# Side-chain swaps in a minibinder for a Paenibacillus DUF4357 protein

The binder covers a stretch of strands and adjoining loops on the DUF4357 domain-containing protein from Paenibacillus, where nonpolar side chains lie among polar and charged ones.

Target sequence: MYRLYDPKTNGFALAEFNPNASTKHMHITIKPGSQLAANEVKSGFIANQRSVLLKEGKIVLRNNFYVVLNDVSFSSSGSAAMIMGRHPGSGADRWEHIQTGKSLRMISDEQGMQFEDEEAEIEG

Starting binder: QVDREQAEKYVRQAIKIAKDAGLDKLAKKLKKLLKKMKKSDDEEFDKLLDKVFKVVRKLMLKIMSQ

Folding the sequences together gives this model.
Amino acid sequence: MYRLYDPKTNGFALAEFNPNASTKHMHITIKPGSQLAANEVKSGFIANQRSVLLKEGKIVLRNNFYVVLNDVSFSSSGSAAMIMGRHPGSGADRWEHIQTGKSLRMISDEQGMQFEDEEAEIEG
Amino acid sequence: QVDREQAEKYVRQAIKIAKDAGLDKLAKKLKKLLKKMKKSDDEEFDKLLDKVFKVVRKLMLKIMSQ
Repeated sequence: MYRLYDPKTNGFALAEFNPNASTKHMHITIKPGSQLAANEVKSGFIANQRSVLLKEGKIVLRNNFYVVLNDVSFSSSGSAAMIMGRHPGSGADRWEHIQTGKSLRMISDEQGMQFEDEEAEIEG
Repeated sequence: QVDREQAEKYVRQAIKIAKDAGLDKLAKKLKKLLKKMKKSDDEEFDKLLDKVFKVVRKLMLKIMSQ
């Protein structure tokens, strides 16, 4: 189980990391109860994904956060961007393993996992 | 808008998460809220759902700090 907390927006999430997902764009599954930033965004990716998830009923806007109601899957950088309401730099450096405090990048490197650079997914 | 069936499923999932984490006081509070939601009108239901989201936020932040 991994965590991400953004002190700038107070957005936060718990997530599962699935390195063997059928697509690299679904490696992170954000768990219900997570709360995504709802600030205005210029990012086409964030704005579009908010609209899709609202239409699907997977998030709801309450108390200045998008509350996650169902599992939603993204890349490590895509998920971090949704939580923070902005480009995260690298999602692999922002997700932290709860028990060790190690970043997702550190855990992946230690386990010899091939982990593609996910920053390219949210470039505009 | 969150419908009643979806909201009740969300609360049941949160109760299970709270129990699995050993947070029995929060699990009990969520169970109490679920009972009230089942017999509420639409206006009361919406207010109870806001309380659920506040309790779940506390639950999630406690799990993240472990």

The 66-residue binder meets this surface mainly through helices 1 and 3. All structures and changes in binding here come from computation, not experiment. Each variant is made from, and compared with, the best design so far: the incumbent.

## R to G at position 57

Q: What follows when binder helix 3 swaps R for G at position 57?

A: The variant ranks better and becomes the incumbent. R57 lay against target F12 and Q35, hydrogen-bonding to Q35 and the N10 backbone; G57 only grazes F12 and Q35. Binder Q6 gains a hydrogen bond to target N70, but the contacts do not clearly explain the improvement.

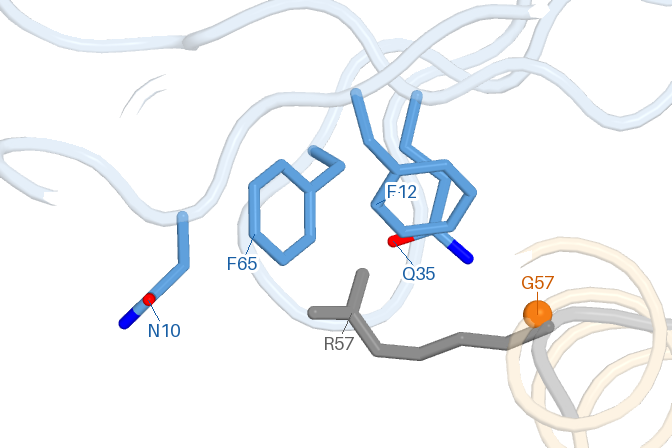
R to G at position 57 near target N10, F12 and Q35, with the old side chain gray, the new orange and target residues blue. These views use one predicted model apiece and draw its polar contacts as dashes; a bond that most other predictions lack is treated as absent in the text.

## F to L at position 53

Q: How does F to L at position 53, in helix 3, fare?

A: It scores far below the incumbent. F53 rests against target V60, R62, V67 and L69, whereas the variant has no reliable placement. Leucine may be too small to span that patch.

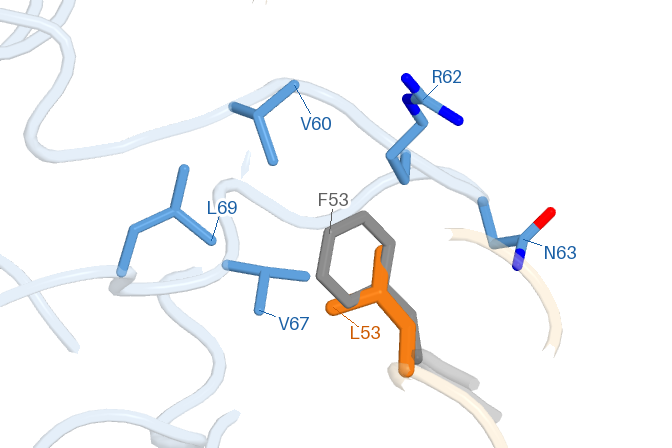
F to L at position 53, with target V60, R62, V67 and L69.

## M to I at position 60, I to T at position 63

Q: What if helix 3 takes both M to I at position 60 and I to T at position 63?

A: The pair is expected to hurt greatly. M60 touched target F12, L14 and G33, and I63 touched L14; now the complex cannot be modelled confidently. Branching at 60 or polarity at 63 could be responsible, but the effects cannot be separated.

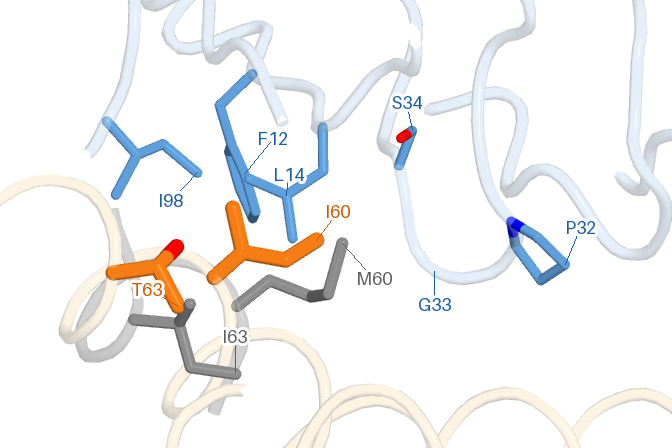
M to I at position 60 and I to T at position 63, with target F12, L14 and G33.

## M to H at position 60

Q: What does M to H at position 60 do?

A: It brings a large predicted loss. H60 keeps methionine's contacts with target F12, L14 and G33 and adds a hydrogen bond to the P32 backbone. A rigid, polar ring probably suits this greasy spot less than a flexible chain.

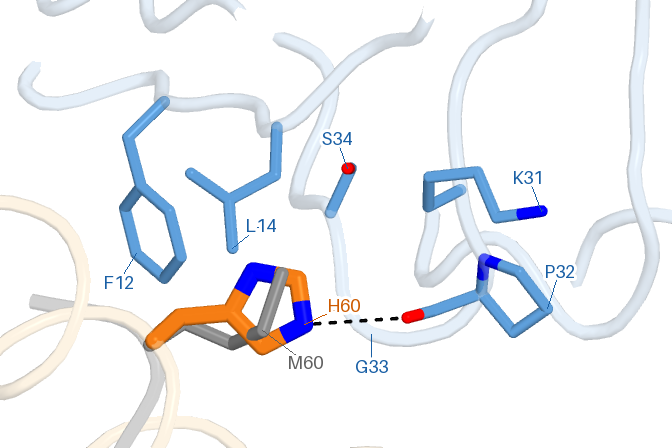
M to H at position 60, with target F12, L14, P32 and G33.

## D to L at position 46, L to P at position 61

Q: How do D to L at position 46 and L to P at position 61, both in helix 3, compare with the incumbent?

A: Together they rank far worse. D46 formed a salt bridge with target R62 and L61 touched target F12; the variant yields no trustworthy arrangement. Proline's tendency to break helices is a plausible cause, though neither swap is tested alone.

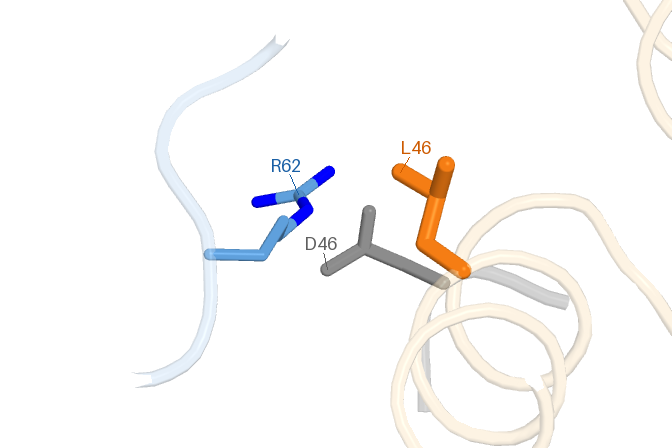
D to L at position 46 beside target R62, with the variant overlaid on the earlier pose.

## Y to F at position 10

Q: In helix 1, what comes of Y to F at position 10?

A: The variant is predicted to bind better and takes over as incumbent. Both rings contact target P32, G33 and L69, so the hydroxyl seems dispensable on this nonpolar patch. Binder Q6 loses its hydrogen bond to target N70, while binder Q13 now meets P32 and hydrogen-bonds to N70 and the L69 backbone, which may contribute.

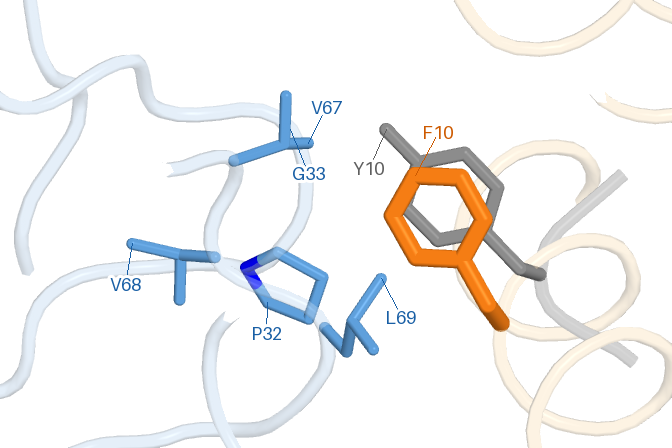
Y to F at position 10, with target P32, G33 and L69.

## F to W at position 10

Q: And F to W at position 10?

A: This variant scores far below the incumbent. F10 sat against target P32, G33 and L69, but with W10 no dependable pose emerges. The double ring is probably too bulky.

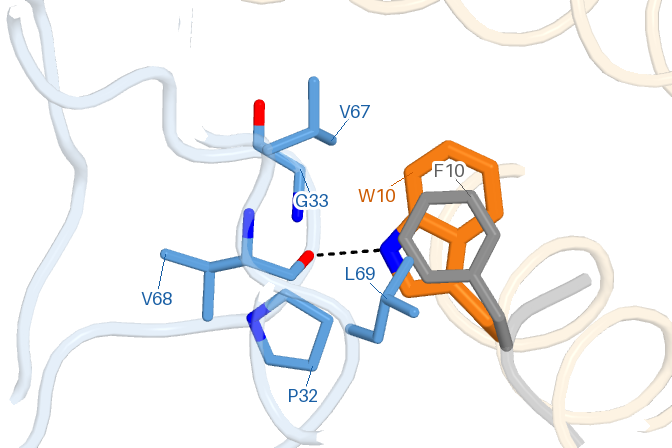
F to W at position 10, with target P32, G33 and L69.

## F to A at position 10

Q: What about F to A at position 10?

A: A large loss is predicted. A10 reaches target L69 but no longer P32 or G33, and binder Q13 loses its hydrogen bonds to L69 and N70. The site appears to need a single ring's bulk.

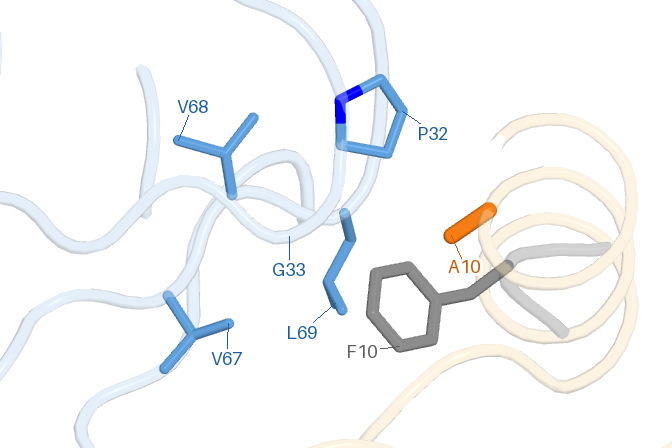
F to A at position 10, with target P32, G33 and L69.

## M to F at position 60

Q: Where does M to F at position 60 rank?

A: It ranks worse. F60 adds target S34 to methionine's partners F12, L14 and G33, yet binder Q13 loses its hydrogen bonds to target L69 and N70. The stiff ring may shift the binder enough to disturb helix 1.

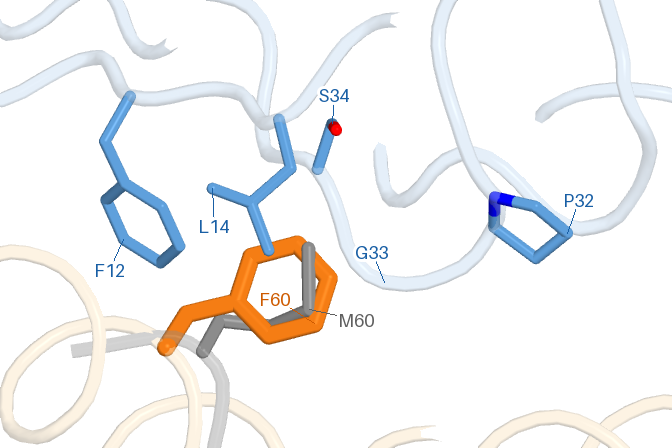
M to F at position 60, with target F12, L14, G33 and S34.

## D to A at position 46, L to M at position 61

Q: What results from D to A at position 46 with L to M at position 61?

A: A predicted gain makes this the new incumbent. The salt bridge from D46 to target R62 and the contact from L61 to target F12 both go, and neither new residue touches the target steadily. Binder D50 still pairs with R62. Alanine and methionine both favor helices, which might help, but the contacts offer no explanation and neither swap can be credited alone.

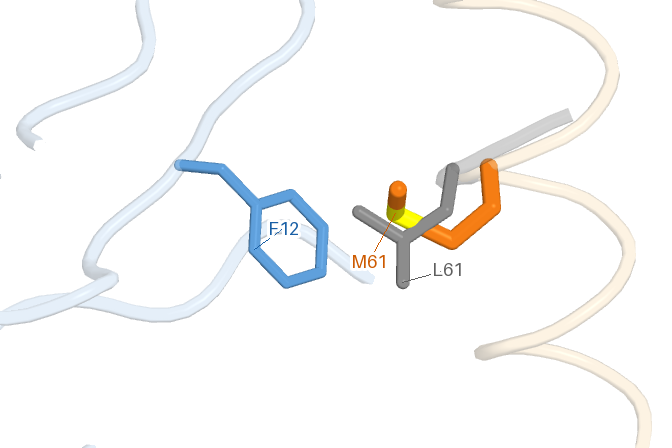
L to M at position 61, with target F12.

## M to H at position 60, on the current incumbent

Q: How does M to H at position 60 fare in this background?

A: It is predicted to bind worse. H60 retains target F12, L14 and G33, adds S34 and hydrogen-bonds to the P32 backbone. Extra contacts apparently do not make up for losing methionine's pliable, nonpolar fit.

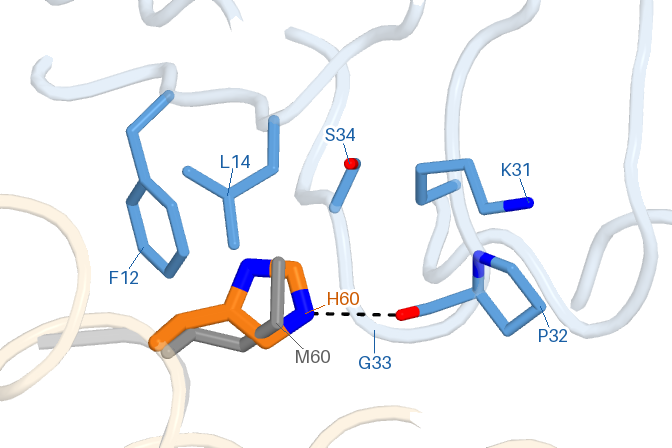
M to H at position 60, with target F12, L14, P32, G33 and S34.

## F to L at position 53, on the current incumbent

Q: And F to L at position 53 in this background?

A: The swap is expected to hurt badly. Of phenylalanine's target partners R62, V67 and L69, leucine keeps only R62, and binder F10 loses touch with target G33. This supports the idea that the ring's reach matters.

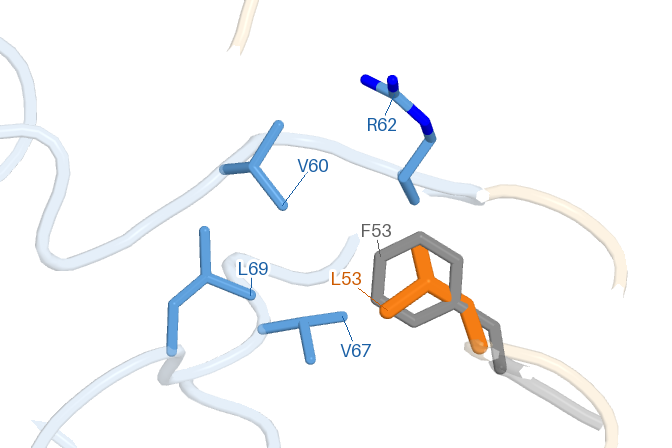
F to L at position 53, with target R62, V67 and L69.

## Q to H at position 13

Q: What is the effect of Q to H at position 13, in helix 1?

A: The variant ranks far worse. H13 still touches target P32 but lacks glutamine's hydrogen bond to the L69 backbone. Histidine likely cannot place a donor where the flexible amide does.

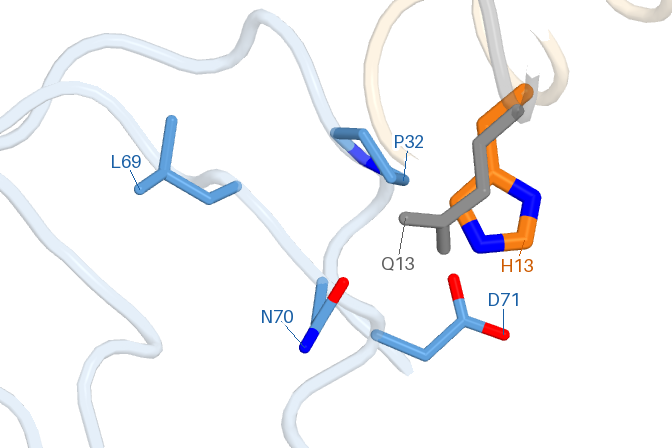
Q to H at position 13, with target P32, L69 and N70.

## I to F at position 63

Q: How does I to F at position 63, in helix 3, turn out?

A: It scores below the incumbent. I63 touched only target L14; F63 adds F12 and a backbone hydrogen bond to R3. However, binder M64 stops packing against target R3 and L14, suggesting that the ring displaces its neighbor.

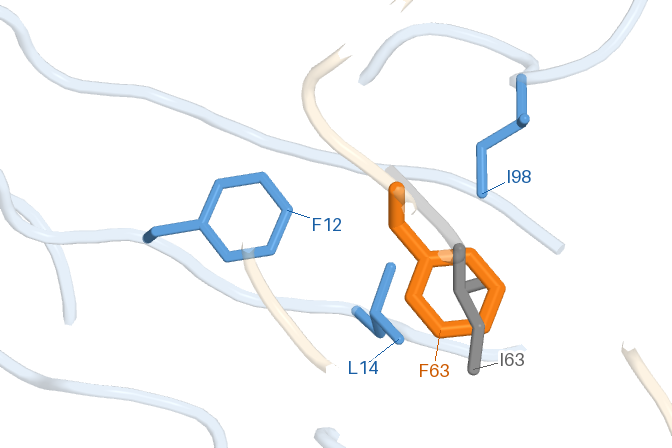
I to F at position 63, with target F12 and L14.

## I to L at position 17

Q: What happens with I to L at position 17, in helix 1?

A: It ranks about level, and the incumbent stays. I17 leans on target P32, which L17 merely brushes, while binder M60 picks up target S34. The contact at 17 seems peripheral.

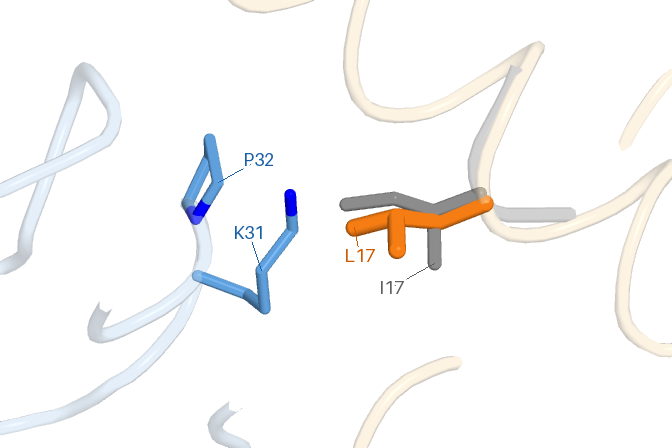
I to L at position 17, with target K31 and P32.

## Q to L at position 13, F to E at position 53

Q: What does Q to L at position 13 do alongside F to E at position 53?

A: The pair is predicted to bind worse, and the binder sits differently. Position 13 leaves target P32 and L69 for Y5 and F12. Position 53 leaves target R62, V67 and L69 to touch I98 and hydrogen-bond to Q99. Losing an amide and charging a nonpolar anchor could each unsettle the original pose.

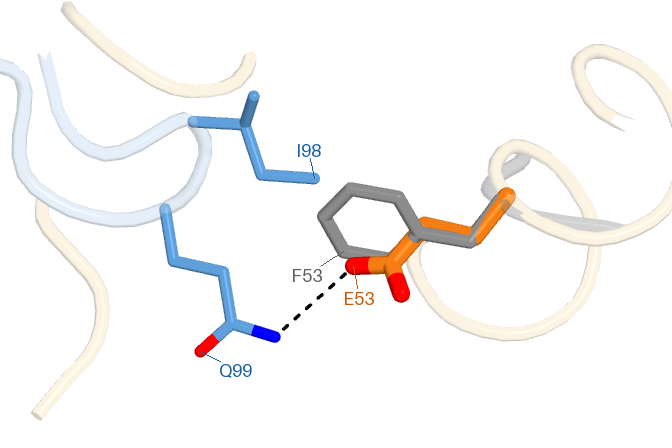
F to E at position 53 near target I98 and Q99, with the old binder overlaid on the new pose.

## The resulting design

The best design carries R to G at position 57, Y to F at position 10, D to A at position 46 and L to M at position 61. It ranks far better than the start, with a confidently predicted interface.

Final binder: QVDREQAEKFVRQAIKIAKDAGLDKLAKKLKKLLKKMKKSDDEEFAKLLDKVFKVVGKLMMKIMSQ

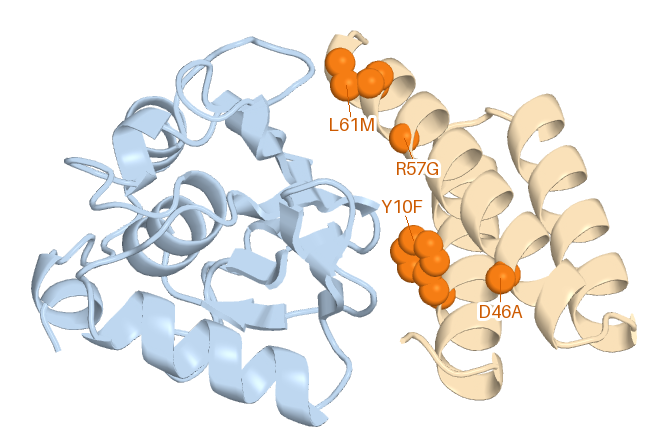
The whole final complex, target pale blue and binder pale orange, with side chains that differ from the start as orange spheres.

## What this target wants

The predictions favor phenylalanine at binder position 10, over target P32, G33 and L69, and at 53, over target R62, V67 and L69. They favor flexible, nonpolar methionine at 60, against target F12, L14 and G33, and glutamine at 13, bonded to the target's L69 backbone. Binder I63 and M64 cover target L14, and binder D50 pairs with target R62, although M64 and D50 are never varied. The original contacts at binder positions 46, 57 and 61 appear expendable.

The predictions argue against tryptophan or alanine at binder position 10, histidine at 13, leucine at 53, rings at 60 or 63 and, less certainly, proline within helix 3. Well-fitted side chains seem to matter more here than additional contacts.